# Molecular recognition of a MarR-type protein by a minibinder

The target was a bacterial protein containing a MarR-type helix-turn-helix domain: MPEQITPPASSRPGSAPDSGRCALTELTLAVFRLNGDLLTAGDALVDDLGLTSARWQVLGAVALSPVPLPVAHIARNMGLTRQAVQRVVDDLHGVGFVRIDPNPHHRRAHLVALTGPGETAYRHAIARKDVWFDDLCAGLDPQAIAAAAALLREIQRRIGETAQDDRSIPPKPMRGRDVP

The starting design was a minibinder of 75 residues: MAKLSEEQIEEQVESIPKQAFKGDPEDKEYAREILERGKEEGYIGALEELKKRFPDNRQLQAHISFMLSLLRSSQ

This is the structural model for those sequences.
């Protein structure tokens, strides 16, 4: 609790917001840590396919798109900068898993498309992930997993709603540099 | 939970190099070395250094910024 503590707060409005804030902080830290663990496990899972977790994630973003995408779009989908994704795309292109096509709508924003070998590598990675996830979820309550996913989705929705509400608010008088 | 325990800090610090997304083992090793020094010299400075080193990695930026927020607010 970052603020003053008032005893006994369990039946008072102040204690409920503090409890939820602490729980959300713990959840957020767990999400960050789980992401790191998944990347490490993914590296090990796909190492002999010529992939890393990073290459696998970018290849998946390409494979799951119904249309070829420019690097900037892939980066937005992944929450990474264009430069970071470009480096991985260059690696994938070098090993023949993607090709770079002209963009008829934007000459400078080339399209990243999946190759046959890239599709095969991605399919093998998914098959291995399915076996691994079967092991991970063994003994876990599927309803608890689904509830956690729903909670994470709701949190994501609330974050996005706050950002949308800010953008739809009429411009305020300039008071200096605003921060995001 | 307003203040992170030493164990919680170490768990988060151990996770940060795993997210050094450039597809290069050298990046992860660099991040580990900086954070190892932070164990004795202070994690805030080490995290700030890593934030500057990987400006293009938004996931890493978010994790480090969140950690910095928690560490600074516990002063």
């Amino acid at each position: 609790m970052p603020e003053q503590i008032t005893p006994p707060a369990s039946s008072r409005p102040g204690s409920a917001p503090d409890s939820g804030r602490c729980a959300l902080t713990e959840l957020t830290l767990a999400v960050f840590r789980l992401n790191g663990d998944l990347l490490t496990a993914g590296d090990a899972l796909v190492d002999d396919l010529g992939l890393t977790s990073a290459r696998w994630q970018v290849l998946g973003a390409v494979a799951l798109s119904p249309v070829p995408l420019p690097v900037a779009h892939i980066a937005r989908n992944m929450g990474l900068t264009r430069q970071a994704v470009q480096r991985v795309v260059d690696d994938l292109h070098g090993v023949g898993f993607v090709r770079i096509d002209p963009n008829p709508h934007h000459r400078r924003a080339h399209l990243v498309a999946l190759t046959g070998p890239g599709e095969t590598a991605y399919r093998h990675a998914i098959a291995r992930k399915d076996v691994w996830f079967d092991d991970l979820c063994a003994g876990l309550d599927p309803q608890a997993i689904a509830a956690a996913a729903a909670l994470l989705r709701e949190i994501q929705r609330r974050i996005g709603e706050t950002a949308q509400d800010d953008r739809s608010i009429p411009p305020k008088p300039m008071r200096g540099r605003d921060v995001p | 939970m307003a203040k992170l325990s030493e164990e919680q800090i170490e768990e988060q610090v151990e996770s940060i190099p795993k997210q050094a997304f450039k597809g290069d083992p050298e990046d992860k090793e660099y991040a580990r070395e900086i954070l190892e020094r932070g164990k004795e010299e202070g994690y805030i400075g080490a995290l700030e250094e890593l934030k500057k080193r990987f400006p293009d990695n938004r996931q890493l930026q978010a994790h480090i910024s969140f950690m910095l927020s928690l560490l600074r607010s516990s002063q």

The site was mostly helical. One stretch of the target, from R21 to D43, presented the hydrophobic L29, F32 and L39 alongside the charged R33, D37 and D43. Target residues A54, Q57 and V58 and the segment from M78 to V88 formed the rest, including a loop at G79, L80 and T81.

All structures and outcomes here were computed, and none was checked by experiment. Mutations always refer to the binder, and each mutant was built from, and compared with, the best design so far.

## 1. E11->K + F66->G

In the binder's first helix, E11 formed a salt bridge with target R33. In its fourth, F66 lay against target T25, T28, L29 and F32. The pair of mutations was predicted to be harmful and was dropped. The mutant could not be placed reliably on the target, so its contacts were unknown. Glycine removes a hydrophobic side chain and tends to destabilize helices, which may have mattered more than the charge reversal.

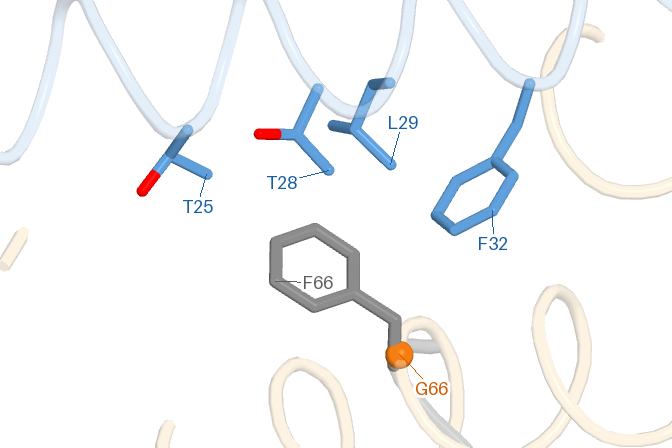
F66->G overlaid on the earlier pose near target T25, T28, L29 and F32, with the old side chain gray, the new orange and target residues blue. Here and below, any dashes link polar atoms that lie close in one sampled model; the description keeps to bonds found in a majority of the models.

## 2. Q19->N + F21->W

Binder Q19, in helix 1, hydrogen-bonded to target N35 and touched L39, while F21, in the following loop, rested on target A54 and L80. Predicted binding was stronger, and both mutations were kept. N19 retained the bond to N35 and added bonds to the target backbone at F32 and G36. W21 contacted target L80, A84 and V88. The shorter amide may have fitted the helix better, and the larger ring may have covered more nonpolar surface, but their contributions could not be separated.

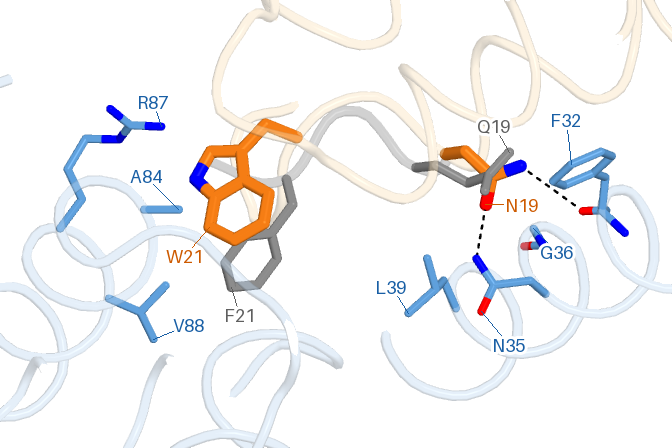
F21->W and Q19->N with target F32, N35, G36, A84 and V88.

## 3. K22->N + E29->K

The binder's loop residue K22 touched target A54 and had started out near the positive R87. Binder E29, in helix 2, had no persistent partner on the target. These mutations were predicted to be beneficial and were carried forward. N22 only grazed target A54, R87 and V88, and binder K29 stayed out of contact. Removing a positive charge near R87 was a plausible explanation.

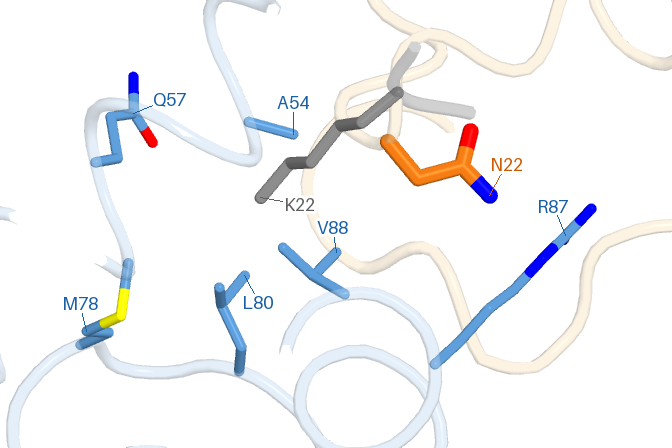
K22->N beside target A54, R87 and V88.

## 4. M1->R + S15->E

M1, at the binder's tip, touched target E26, and S15, in helix 1, sat against target R33. This mutant had weaker predicted binding and was set aside. R1 found no lasting contact. E15 reached the backbone of target D37 but brought its negative charge close to that aspartate. The pose shifted and binder N19 lost its hydrogen bonds, possibly as a result of the repulsion.

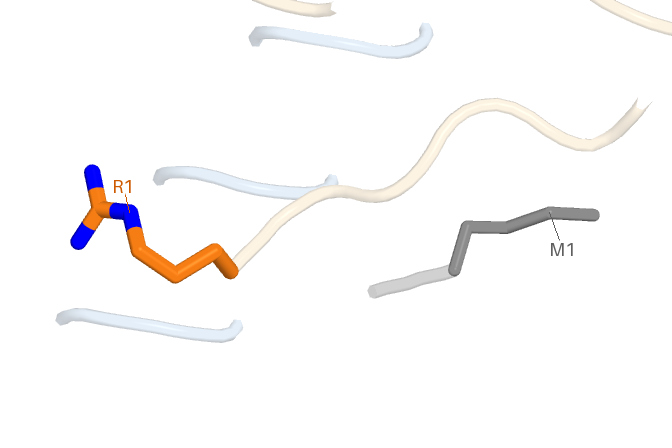
M1->R, with the old binder overlaid on the new pose and no target residue close enough to draw.

## 5. A20->I + E26->D + H63->M

Binder A20, in a loop, and E26, in helix 2, had no regular contact with the target. H63, in helix 4, leaned on target F32. The combination was predicted to be helpful and became the best design so far. Of the new residues only M63 touched the target, again at F32, while binder Q12 gained a hydrogen bond to target R33. Flexible, nonpolar methionine may have suited the aromatic ring, although the other mutations could have acted through the binder's fold.

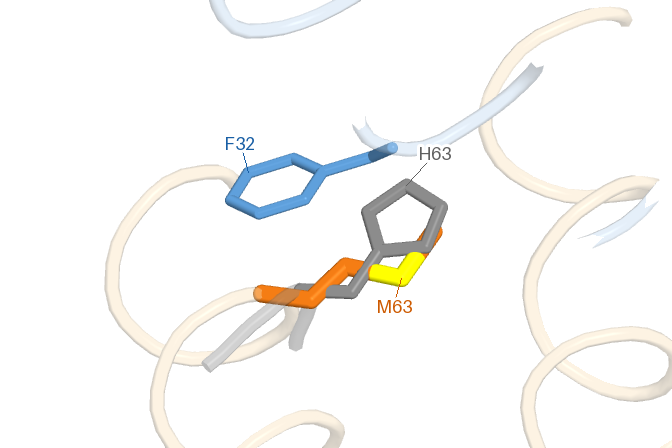
H63->M against target F32.

## 6. N19->D + M63->Q

Binder N19 hydrogen-bonded to target N35 and the F32 backbone, and M63 covered the F32 side chain. The change was predicted to be deleterious and was rejected. D19 kept the N35 bond but exchanged the backbone of F32 for that of G36, while Q63 still touched F32. Aspartate lacks asparagine's donor group and glutamine is more polar than methionine, so either could have been the poorer match.

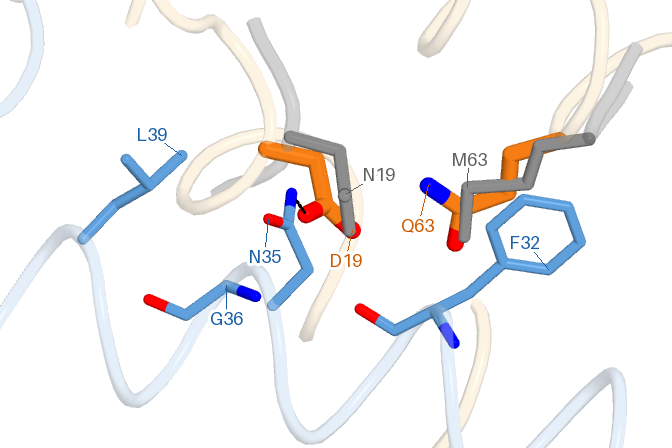
N19->D and M63->Q with target F32, N35 and G36.

## 7. Q12->L + Q59->R + M63->L

Binder Q12, in helix 1, lay against target L29 and R33, hydrogen-bonding to the backbone of the former and to the latter. In helix 4, Q59 brushed target N35 and M63 contacted F32. Predicted binding was much weaker, and the mutant was discarded. L12 kept only a nonpolar contact with L29. R59 reached target L80 and the M78 backbone, and L63 stayed on F32. Losing the hydrogen bonds of Q12 seemed the likeliest cost.

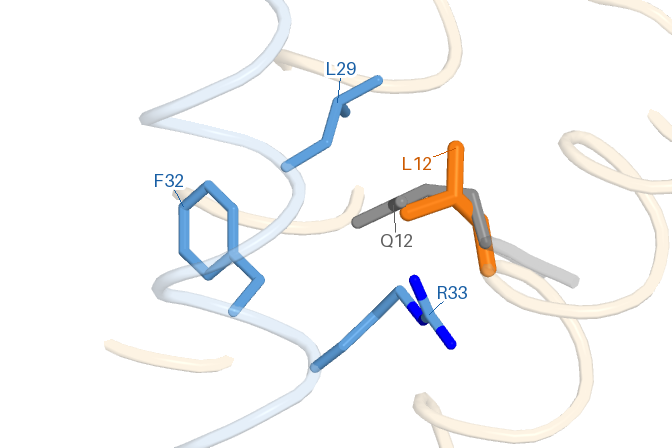
Q12->L near target L29, F32 and R33.

## 8. N22->L + R58->L + Q59->R

Binder N22 now rested on target A54 and V88. In helix 4, R58 had no stable partner and Q59 skimmed target N35. Together the mutations were predicted to be harmful, and none was kept. L22 moved to target L80, L58 touched T81, and R59 remained marginal. Binder W21 lost its hydrogen bond to target Q57 and its contacts with V58 and A84, suggesting that the neighboring leucine had disturbed the ring's seating.

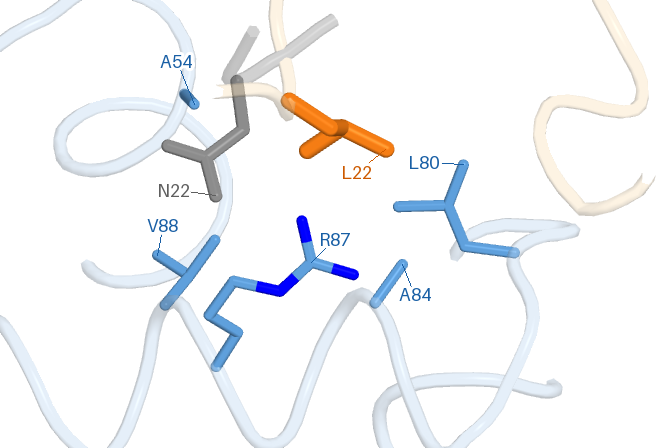
N22->L among target A54, L80, A84 and V88.

## 9. E11->K + D56->V

Binder E11 was still paired with target R33, and the loop residue D56 lay at the fringe of target T81. The mutant was predicted to be neutral and was not adopted. K11 remained against R33 without a salt bridge, and V56 made no consistent contact. The bridge thus appeared dispensable, pointing to F66->G as the likelier source of harm in mutant 1.

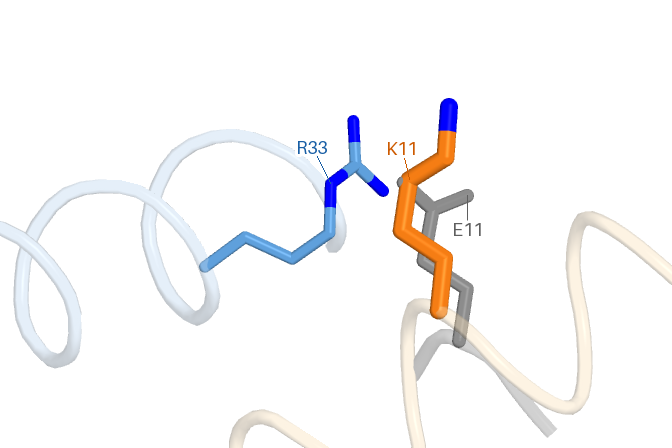
E11->K beside target R33.

## 10. Q12->F + W21->Q

Binder Q12 bonded to target L29 and R33. W21 nestled among target A54, V58, L80, A84 and V88 and hydrogen-bonded to Q57. Replacing both was predicted to be strongly deleterious, so the best design so far stood. F12 touched target L29 and F32 but made no hydrogen bonds, and Q21 only grazed L39, A54 and L80. A polar anchor and a hydrophobic one had apparently been lost together.

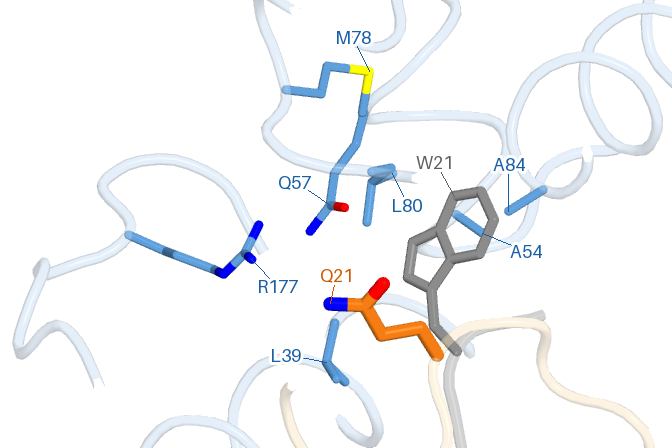
W21->Q with target L39, A54, Q57, L80 and A84.

## 11. L4->F + Q12->E + R58->L

Near the binder's N terminus, L4 brushed target L29. Q12 bonded to target L29 and R33, and R58 had no settled contact. Predicted binding was weaker, and the mutations were dropped. F4 lay on L29, and L58 on target L80 and T81. E12 formed a salt bridge with R33 but, having no side-chain donor, lost the L29 backbone bond. The bridges from binder E11 to target R33 and from binder K28 to target D43 also disappeared, so the new ion pair may simply have displaced existing interactions.

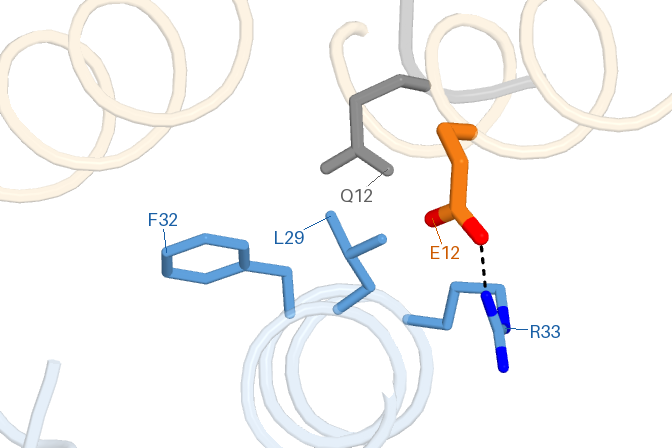
Q12->E near target L29, F32 and R33.

## 12. S15->D + L70->I

Binder S15 sat against target R33, and L70, late in helix 4, spanned target T25 and L29. This pair was predicted to be very harmful and was rejected. D15 gained a salt bridge to R33 but, like E15 earlier, lay close to the negative target D37. Binder Q12 lost its bond to R33, and I70 reached only L29. Charge repulsion and the poorer reach of a beta-branched side chain could both have contributed.

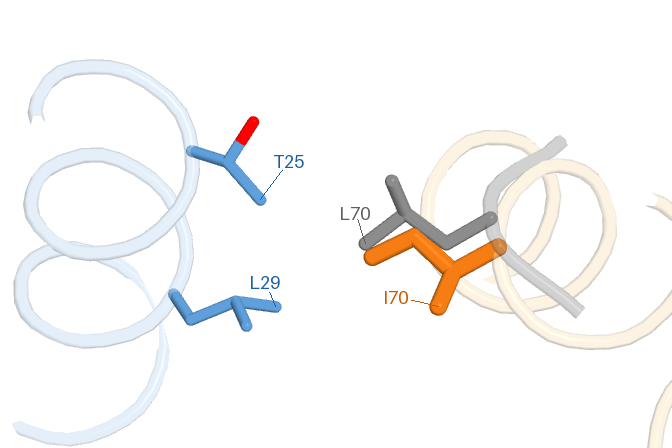
L70->I against target T25 and L29.

## 13. E11->F + L70->I

Binder E11 paired with target R33, while L70 covered target T25 and L29. Predicted binding was far weaker, and neither mutation was retained. The binder took a different pose, with F11 against target L64, S65, P66 and L69 and I70 away from the target. An exposed aromatic ring may have favored a competing patch, although the recurrence of L70->I also cast suspicion on that mutation.

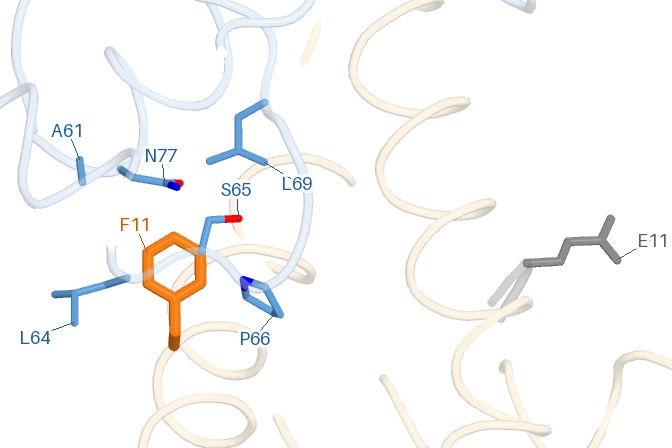
E11->F near target L64, S65, P66 and L69, with the old binder overlaid on the new pose.

## 14. A2->F + L60->F

A2, in the binder's N-terminal tail, made glancing contact with target C22, and L60, in helix 4, had no regular target partner. The mutations were predicted to be beneficial, and both were kept. F2 spread over target C22, T25 and L29, while F60 stayed off the target. The pose shifted, bringing binder R58 and the D56 backbone to target T81. The gain could have come from the new hydrophobic contact or from F60 adjusting the binder's own packing.

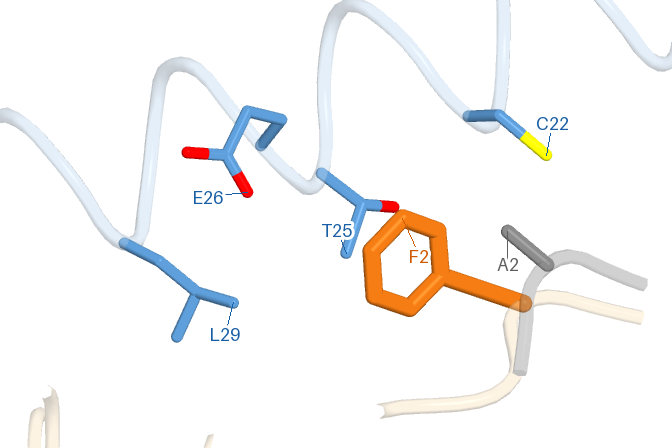
A2->F with target C22, T25, E26 and L29.

## 15. M1->K + F2->S

Binder M1 skimmed target R21, and F2 covered target C22, T25 and L29. The exchange was predicted to be harmless but brought no gain and was not kept. K1 and S2 each merely brushed C22. The ring at position 2 therefore seemed less important than its contacts had implied.

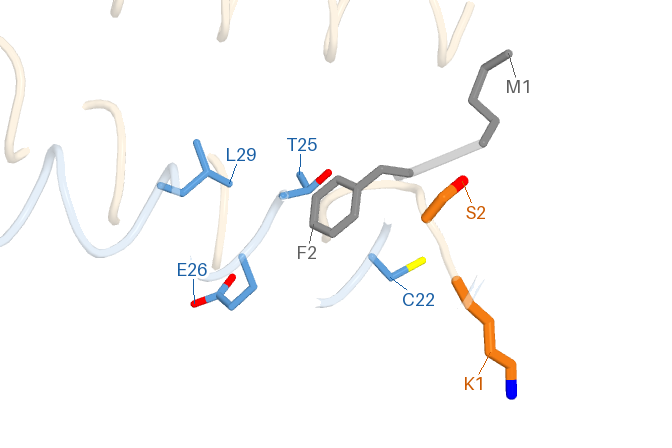
F2->S and M1->K near target C22, T25, E26 and L29.

## 16. F2->S + E33->R

Binder F2 lay on target C22, T25 and L29, whereas binder E33, in helix 2, had no sustained target contact. Predicted binding was essentially unchanged, and the best design so far remained in place. S2 again grazed C22, and the new arginine found no partner. This second tolerated loss of F2 hinted that L60->F had contributed to mutant 14, though it was never tested alone.

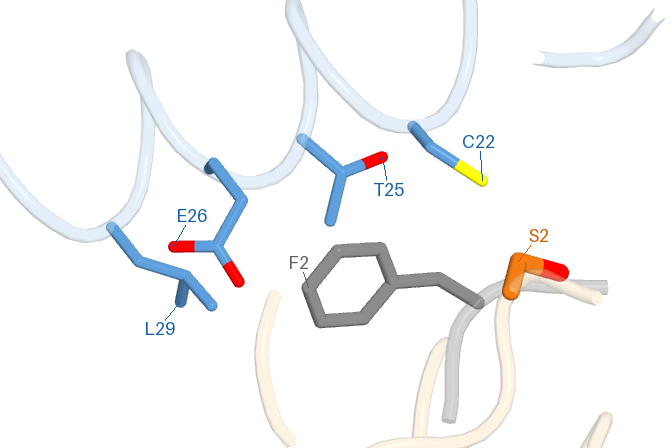
F2->S beside target C22, T25, E26 and L29.

## 17. N19->D + W21->A + M63->H

Binder N19 bonded to target F32 and N35, and M63 rested on F32. W21 contacted target L39, A54, V58, L80, A84 and V88 and bonded to Q57. The combination was predicted to be highly deleterious and was discarded. The pose shifted, D19 lost the hydrogen bonds, and A21 retained only L39, while H63 stayed on F32. The predicted loss exceeded that of mutant 6, which also changed positions 19 and 63, suggesting a large role for the tryptophan.

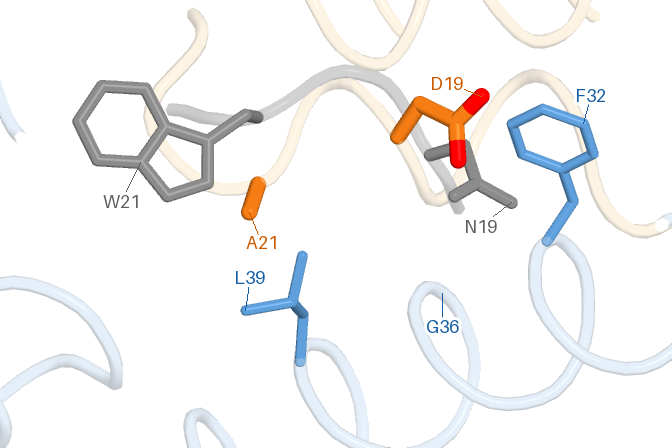
W21->A and N19->D near target F32, G36 and L39, with the old binder overlaid on the new pose.

## 18. K28->D + F66->I

Binder K28, in helix 2, formed a salt bridge with target D43, and F66 lay across target T25, T28, L29 and F32. The mutant was predicted to be neutral and was not carried forward. D28 lost the bridge and I66 touched only F32, while binder D56 engaged target T81 more closely. Unlike glycine, isoleucine may have preserved enough hydrophobic bulk, or the changes at T81 may have compensated.

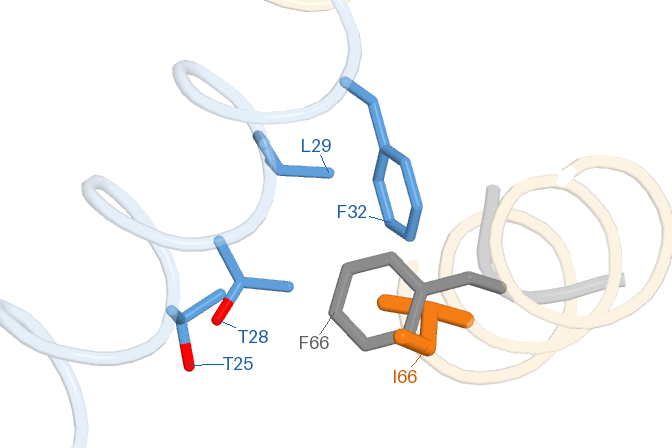
F66->I with target T25, T28, L29 and F32.

## The final design

The best design overall was mutant 14: MFKLSEEQIEEQVESIPKNIWNGDPDDKKYAREILERGKEEGYIGALEELKKRFPDNRQFQAMISFMLSLLRSSQ

It carried A2->F + Q19->N + A20->I + F21->W + K22->N + E26->D + E29->K + L60->F + H63->M. Its predicted binding was far stronger than that of the starting design, and its interface was modelled with confidence.

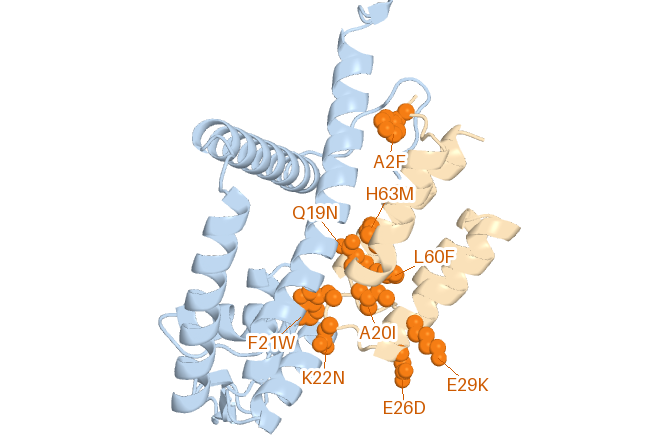
The final complex, with the target pale blue, the binder pale orange and side chains that differ from the start as orange spheres.

## What the target wants from a binder

Because mutations came in groups, the roles of single positions remained inferences. The predictions favored a large aromatic residue, tryptophan, at binder position 21, against the target surface formed by L39, A54, V58, L80, A84 and V88. They also favored neutral amides: asparagine at 22 beside the ring, glutamine at 12 bonding to target L29 and R33, and asparagine at 19 bonding to target F32 and N35.

Along binder helix 4, the predictions favored nonpolar side chains facing target T25, T28, L29 and F32, with methionine at 63, phenylalanine or isoleucine at 66 and leucine at 70. Phenylalanine at 60 may have helped indirectly. The ring at binder position 2 and the salt bridges from binder E11 and K28 appeared optional.

The changes to avoid were those that accompanied weaker predicted binding: an acid at binder position 15 near target D37, replacement of the amides at 12 or 19, loss of the ring at 21, leucine at 22, phenylalanine at 11, glycine at 66 and isoleucine at 70.